The starting design was a 94-residue minibinder, modelled against a BrnT family toxin from Synechococcales. Nothing here was measured: all structures and effects on binding are computed predictions.

Target sequence: MLPLLPFEFEWDDNKCQRTLQDRGFDFGFASQAFSDPEAFRERDTRLEHGEDRVRLYGQIQKKFVVVFYIERQGRLRIISTRRANSREIQAHRQRRTNASDA

Starting binder: SEEEKRRRLALLFRLLAARGFGEEELRRIADAAMEALRENGGRIRESEARAIAESVVDKLGITDPKLRERYTSIALTFLFFLSDDEEEEEEEEE

Here is the predicted structure of the unmutated complex.
């Protein structure tokens, strides 16, 4: 059985295009990080709007990205994305190494 | 590996061709971007990426502002996909 996500992706098209222009990849590419079996999700509760934002740290081939999204009733709204920085990559490696030891 | 790099280039060409970019132009930008990547040790930091992409476009002699911006975006895509964030994971000790 194909591992189908129970939700669909959505985003602001203008913001997606600006991200492509500014960073070299867009939300469509970044969404592939959701298929990373090693992806790490962190809930960001600093926002006061009543919708919890999630920060996904995921790997797409040899690239590490951070995806900021909102989860609502089976839909994933991608708000922004960027390349992971050196500290975030290092943390991902440490989590992967610890998992291998288990 | 070189085969993995070839696969990434093929994917990039399909993605960019779907957005209406010509193959010859993509090859010129890809070649210039790969050279810039080598000059920077195979990794380009987020803070440096745009400046390096602009330099790539300047080496191609593109002066029209709208075209420069469009080609800079393409160069950023090549720099992003061709650099490796994982290189340190496989590094040998000396």

The binder laid its fourth helix across the target's Asp22 to Phe29 stretch, with binder Phe80 among target Phe25, Phe29, Lys63 and Arg83. Around it, binder Glu4, Arg19 and Glu46 formed salt bridges with target Lys62, Asp26 and Arg23, respectively. The binder's acidic tail continued over a basic surface that included target Lys63, Arg83, Arg93 and Arg96.

Each round began from the best design so far, called the reference, and was compared with it.

## Round 1: Phe80Tyr

Binder Phe80, which nestled against target Phe25, Phe29, Lys63 and Arg83, became tyrosine. Introducing Phe80Tyr lowered the predicted affinity, and the starting design remained the reference. The variant could not be placed reliably, but a plausible reason is that the added hydroxyl was costly to bury beside the target's aromatic rings.

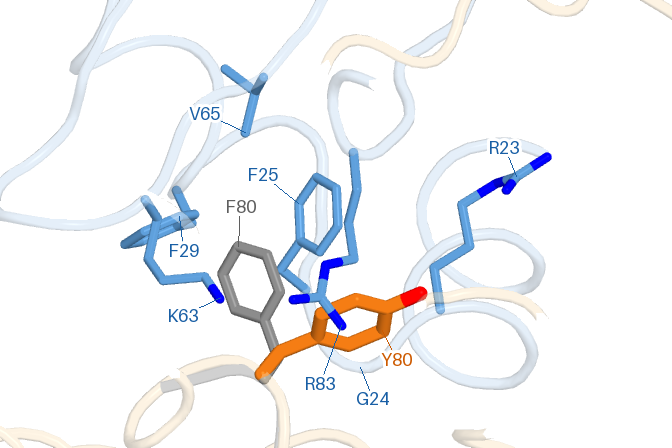
Phe80Tyr laid onto the earlier pose near target Phe25, Phe29, Lys63 and Arg83, with the old side chain gray, the new one orange and target residues blue. Throughout, dashed lines are the polar contacts of just the one model drawn; the text follows the consensus of the predictions, so the two can differ.

## Round 2: Glu89Lys

Glu89, in the binder's tail, had no lasting contact with the target and was changed to lysine. With Glu89Lys, the target was predicted to be held about equally tightly, so the substitution was not kept. The variant's pose was uncertain, though tolerance of a reversed charge suggests that this side chain contributed little.

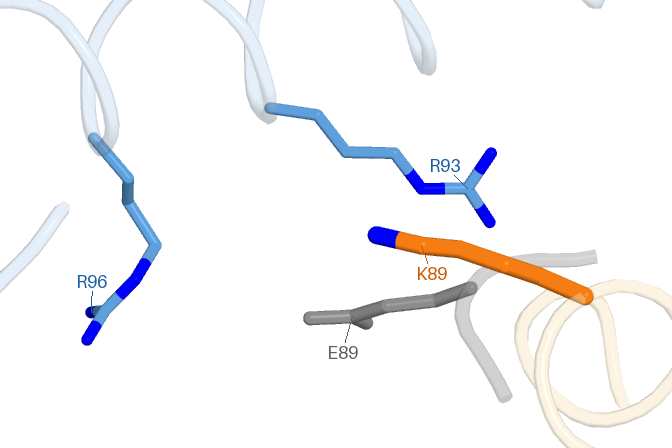
Glu89Lys with target Arg93 and Arg96.

## Round 3: Ser73Gly

Ser73, on the binder's fourth helix, only grazed target Leu20 and Gln21. When it became glycine, predicted binding suffered, and the reference stood. No dependable pose emerged. Glycine removes the side chain and tends to destabilize helices, and either effect could have mattered.

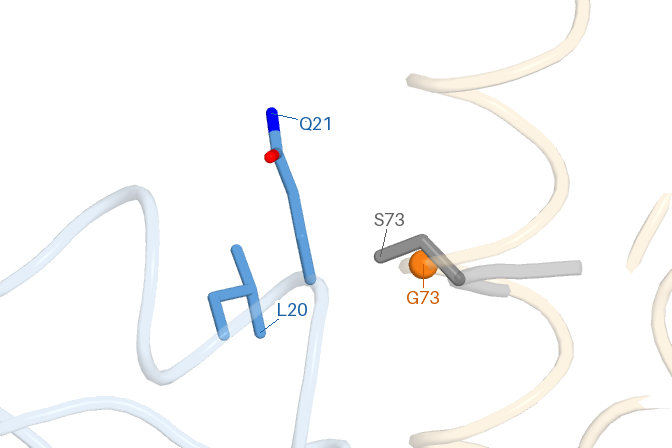
Ser73Gly with target Leu20 and Gln21.

## Round 4: Ser73Ala

The same binder serine, at the edge of target Leu20 and Gln21, next became alanine. Introducing Ser73Ala lowered the computed affinity, and serine stayed. The new contacts were uncertain. Because alanine suits helices well, helix stability alone seems a poor explanation for the losses here. Both replacements lacked serine's hydroxyl, which hints that it was useful.

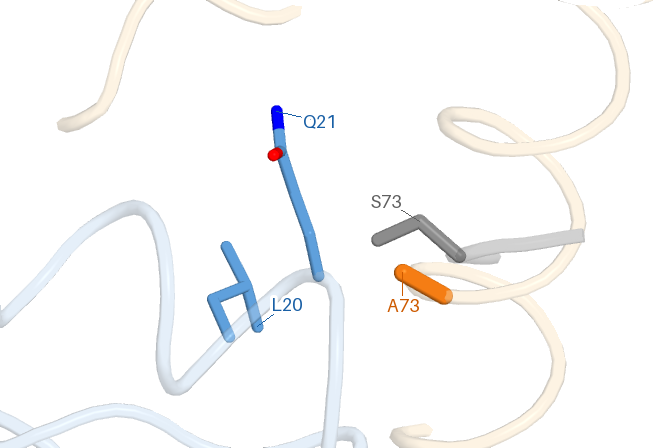
Ser73Ala with target Leu20 and Gln21.

## Round 5: Glu88Ala

Binder Glu88, a tail residue that brushed target Arg93, was trimmed to alanine. With Glu88Ala, the target was expected to be held about as tightly as before, and the reference was unchanged. The variant had no trustworthy pose, but so light a contact probably offered little to lose.

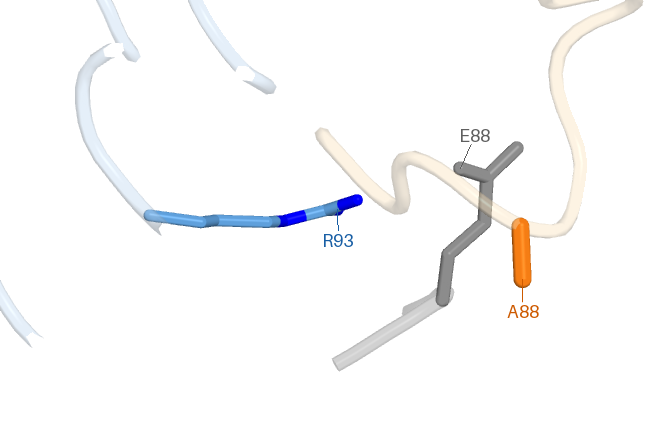
Glu88Ala laid onto the earlier pose, with target Arg93.

## Round 6: Glu4Lys

Glu4, on the binder's first helix, formed a salt bridge with target Lys62. On its change to lysine, predicted binding was essentially unaffected, and glutamate was retained.

Binder Lys4 found no steady partner. Elsewhere, binder Asp85 lost its salt bridge to target Lys63, while binder Ser73 settled against target Gln21. The bridge at position 4 was apparently dispensable, as ion pairs often are when water competes for both charges.

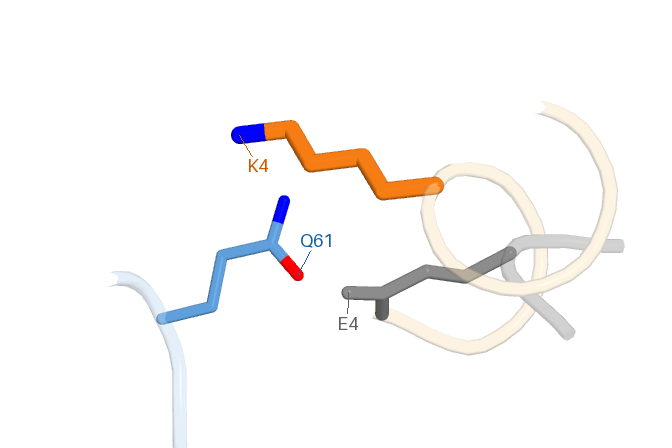
Glu4Lys near target Gln61, with the old binder laid onto the new pose.

## Round 7: Phe80Leu

Leucine replaced binder Phe80, whose ring lay among target Phe25, Phe29, Lys63 and Arg83. Introducing Phe80Leu reduced the predicted affinity, and it was set aside. No reliable pose showed why. Leucine is hydrophobic but smaller and not flat, so this result and the tyrosine one together suggest a preference for a nonpolar aromatic ring.

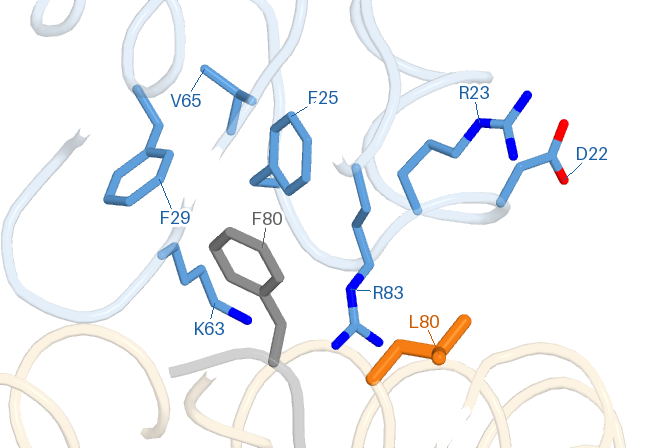
Phe80Leu among target Phe25, Phe29, Lys63, Val65 and Arg83.

## Round 8: Glu46Ala, Phe81Met and Glu89Asp

Three binder substitutions came together: Glu46Ala, Phe81Met and Glu89Asp. Glu46 on the third helix had paired with target Arg23, Phe81 on the fourth had rested on target Phe29, and the tail's Glu89 had no regular partner. With all three, the target was predicted to be held more weakly, and none was kept. The pose was unresolved. Losing the salt bridge or the aromatic contact could explain the decline, but their effects could not be separated.

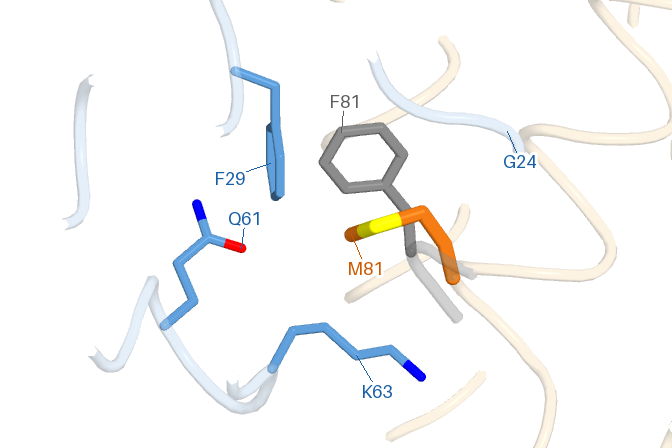
Phe81Met with target Gly24, Phe29, Gln61 and Lys63.

## Round 9: Ser73Ile

Binder Ser73, lightly touching target Leu20 and Gln21, became isoleucine. In this case modelled binding was about the same, and the reference stood. The variant's placement was uncertain. Isoleucine also lacks a hydroxyl, so its branched, nonpolar bulk may have offered compensation that glycine and alanine could not.

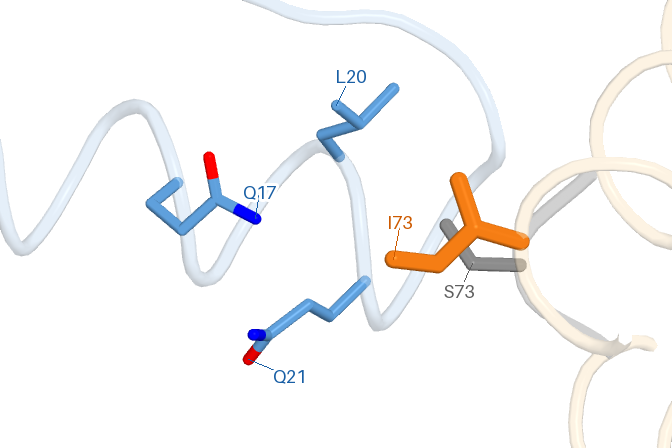
Ser73Ile with target Gln17, Leu20 and Gln21.

## Round 10: Ser73Thr

Threonine replaced binder Ser73 at its glancing contact with target Leu20 and Gln21. Introducing Ser73Thr raised the predicted affinity, and this variant became the reference.

Thr73 packed against both target residues, and the pose shifted so that binder Leu76 also reached target Arg23 and Gly24. In exchange, binder Ser83 lost its hydrogen bond to target Arg83, and target Lys62 lost its packing with binder Asp84 and its backbone hydrogen bond with binder Asp85. Threonine combines serine's hydroxyl with branching like isoleucine's. A benefit from each would fit all four variants, although no hydrogen bond from that hydroxyl to the target was seen.

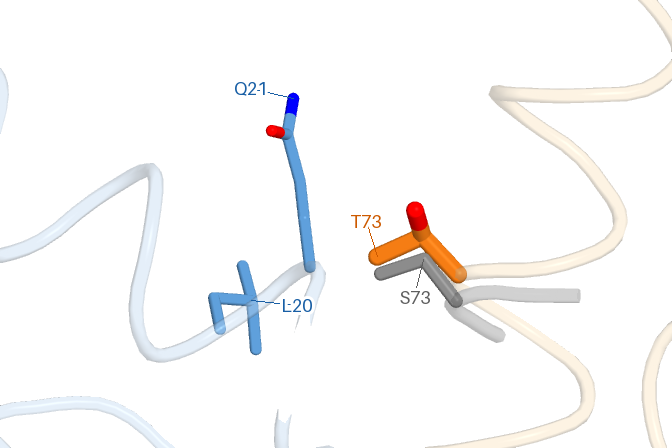
Ser73Thr with target Leu20 and Gln21.

## Round 11: Asp85Asn

Asp85, in the binder's tail, became asparagine. It had lain against target Lys63 and Ile89, forming a salt bridge with the lysine and a hydrogen bond to the backbone of target Phe64. With Asp85Asn, the target was expected to be held more weakly, so aspartate stayed. The new contacts could not be established, but asparagine is similar in size and neutral, which points to the lost charge.

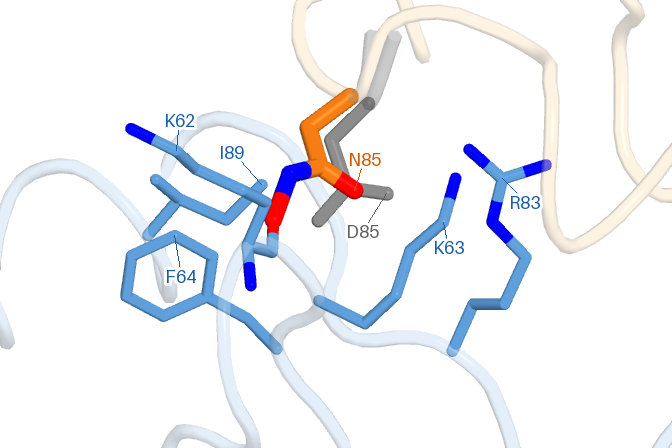
Asp85Asn with target Lys62, Lys63, Phe64, Arg83 and Ile89.

## Round 12: Glu87Asp

Glu87 in the binder's tail formed a salt bridge with target Arg93. On shortening it to aspartate, predicted binding was little affected, and the substitution was not carried forward. Asp87 made no persistent target contact, suggesting that this particular bridge was worth little, at least while the negative charge remained.

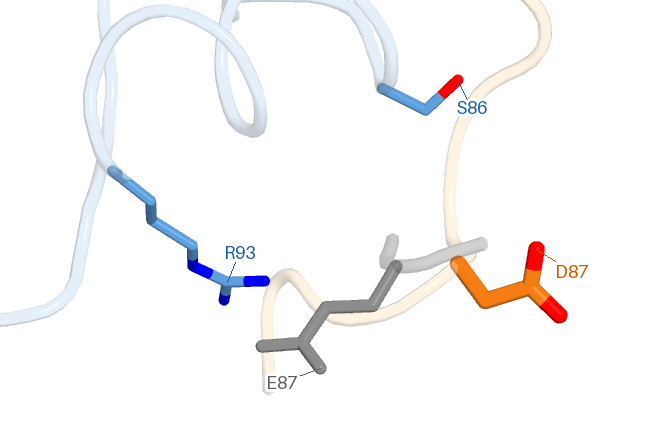
Glu87Asp with target Ser86 and Arg93.

## Round 13: Leu76Arg

Leu76, on the binder's fourth helix, lay against target Asp22, Arg23 and Gly24 and was changed to arginine. Introducing Leu76Arg greatly raised the predicted affinity, and it joined Ser73Thr in the reference.

Arg76 preserved that packing and added hydrogen bonds to the backbone of target Asp22 and Arg23. These residues end a helix, where free carbonyl oxygens typically welcome a positively charged donor, which probably explains much of the gain. Binder Leu11 and Leu15 also met target Gln61 and Phe25, respectively, and binder Glu46 paired with target Arg83. The binder gave up Glu4's salt bridge to target Lys62 and the hydrogen bonds from its Thr77 and Asp85 to the target backbone.

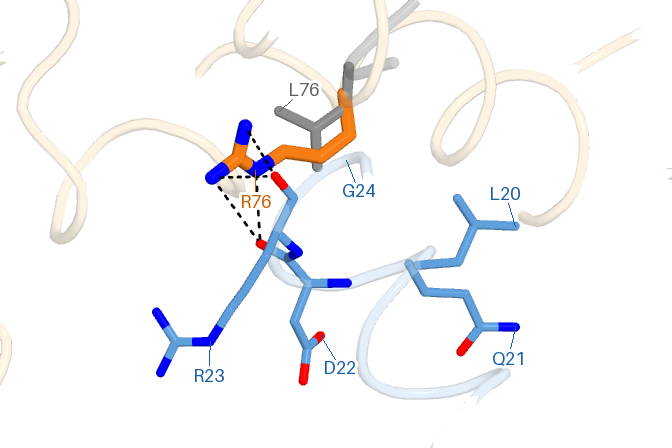
Leu76Arg beside target Leu20 through Gly24.

## Round 14: Glu87Gly

Binder Glu87, which had no steady target partner in this reference, became glycine. With Glu87Gly, the target was predicted to be held more weakly, and glutamate stayed.

Gly87 skimmed target Ser86 and Ile89, and binder Thr77 regained its hydrogen bond to target Gly24. However, binder Leu11 lost contact with target Gln61, and binder Leu15 with target Phe25 and Phe29. A more flexible or less acidic tail may have disturbed that packing, but the local contacts do not explain the result.

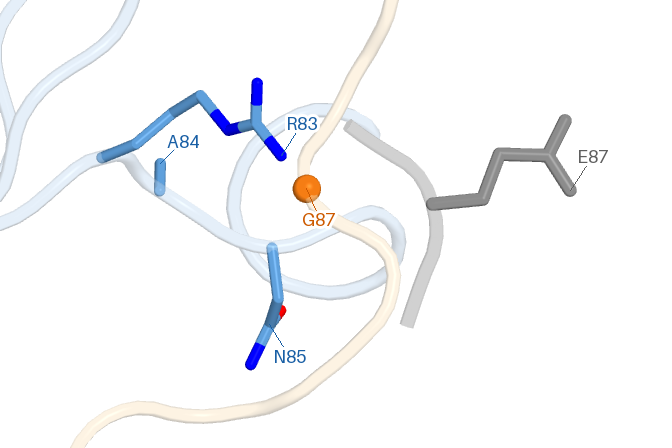
Glu87Gly near target Arg83, Ala84 and Asn85, with the old binder laid onto the new pose.

## Round 15: Ser83Asp, Glu91Gln and Glu93Trp

The binder's tail received Ser83Asp, Glu91Gln and Glu93Trp. Ser83 had hydrogen-bonded through its backbone to target Lys63, while neither glutamate had a lasting contact. For this combination, computed binding suffered, and the reference stood.

Binder Asp83 kept that bond and added a salt bridge and a backbone hydrogen bond with target Arg83, while binder Gln91 and Trp93 stayed unengaged. The pose shifted, giving binder Phe81 a hydrogen bond to target Lys63 and binder Asp84 contacts with target Lys62 and Lys63. Meanwhile, binder Glu4, Leu11 and Leu15 lost their packing against target Lys62, Gln61 and Phe25. Those losses may have outweighed the gains, though no single substitution can be blamed.

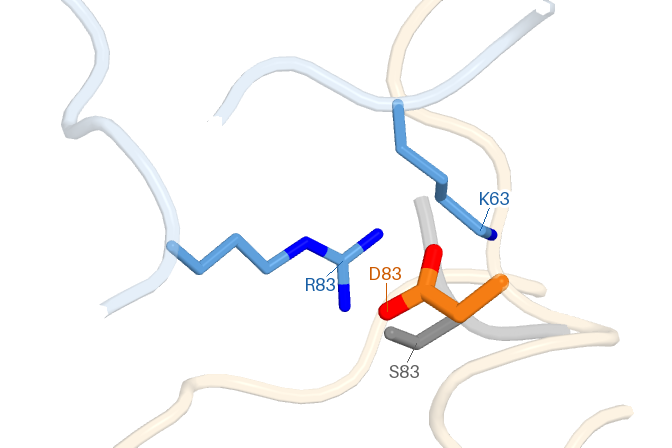
Ser83Asp with target Lys63 and Arg83.

## Round 16: Leu11Met, Phe78Tyr and Glu93Asp

This round combined Leu11Met in the binder's first helix, Phe78Tyr in its fourth and Glu93Asp in its tail. Of the old residues, only Leu11 had a steady contact, with target Gln61. Introducing the three raised the predicted affinity, and all entered the reference.

Met11 still touched target Gln61 and also reached target Phe29, whereas binder Tyr78 and Asp93 had no regular target partners. Methionine's long, flexible side chain often fits well against aromatic rings, making this a plausible source of the gain, but it was not tested alone.

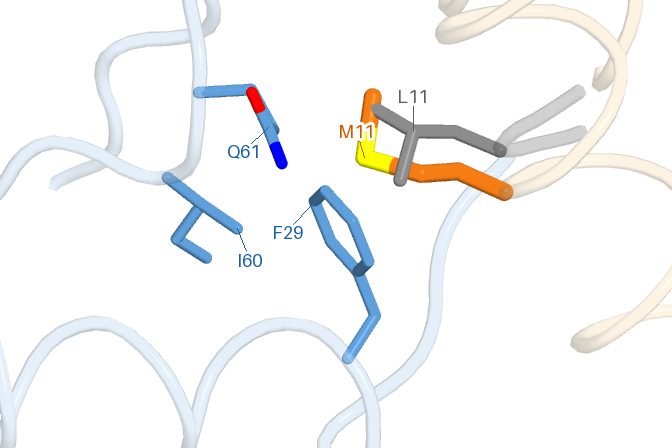
Leu11Met with target Phe29, Ile60 and Gln61.

## Round 17: Glu91Pro

Binder Glu91, a tail residue without a stable target contact, became proline. With Glu91Pro, the target was expected to be held about equally tightly, and the reference was retained. Pro91 brushed target Arg82, and binder Leu15 lost its contact with target Leu20. Position 91 was probably too peripheral for the change to matter much.

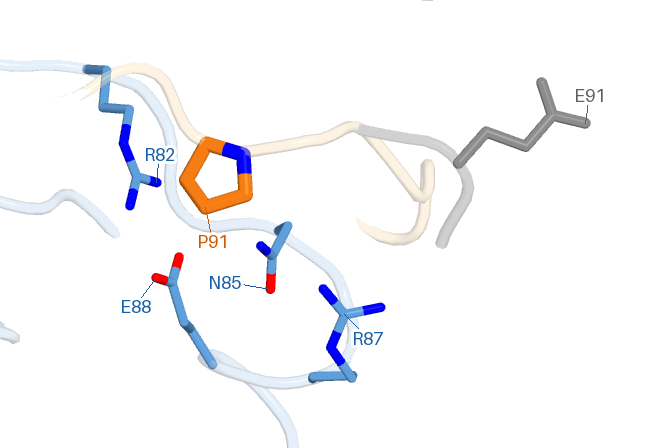
Glu91Pro near target Arg82, Asn85, Arg87 and Glu88, with the old binder laid onto the new pose.

## The resulting design

The best design came from round 16 and was predicted to bind far better than the start, with a confidently modelled interface. It carried Leu11Met, Ser73Thr, Leu76Arg, Phe78Tyr and Glu93Asp.

Final binder: SEEEKRRRLAMLFRLLAARGFGEEELRRIADAAMEALRENGGRIRESEARAIAESVVDKLGITDPKLRERYTTIARTYLFFLSDDEEEEEEEDE

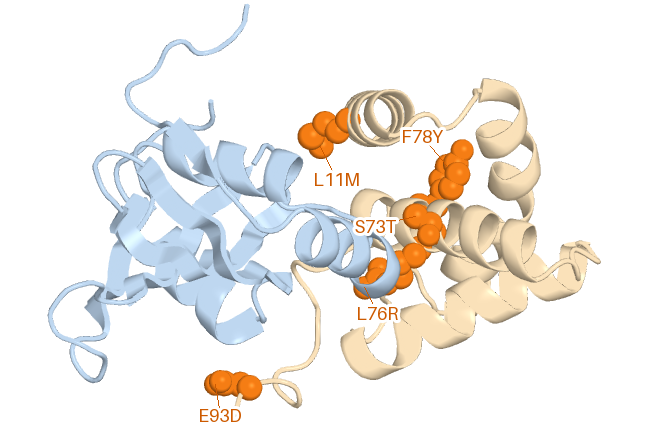
The whole final complex, with the target pale blue, the binder pale orange and side chains that differ from the start as orange spheres.

## What this target wants

The predictions favored a binder helix fitted closely to the target's Leu20 to Phe29 stretch. On that helix they preferred threonine at 73 against target Leu20, arginine at 76 donating hydrogen bonds to the backbone of target Asp22 and Arg23, and phenylalanine at 80 beside target Phe25 and Phe29. Hydrophobic binder residues Met11, Leu15 and Phe81 also gathered around target Phe29, although their separate contributions were not established.

Against the target's basic surface, the predictions favored a negative charge at binder position 85, facing target Lys63. The best model also paired binder Glu46 with target Arg23 and Arg83. Binder positions 4, 88, 89 and 91 tolerated the single substitutions tried.

The predictions argued against tyrosine or leucine at binder position 80, glycine or alanine at 73, asparagine at 85 and glycine at 87. They also disfavored tail changes that came with the loss of first-helix packing against target Phe25 and Gln61, even when new salt bridges formed.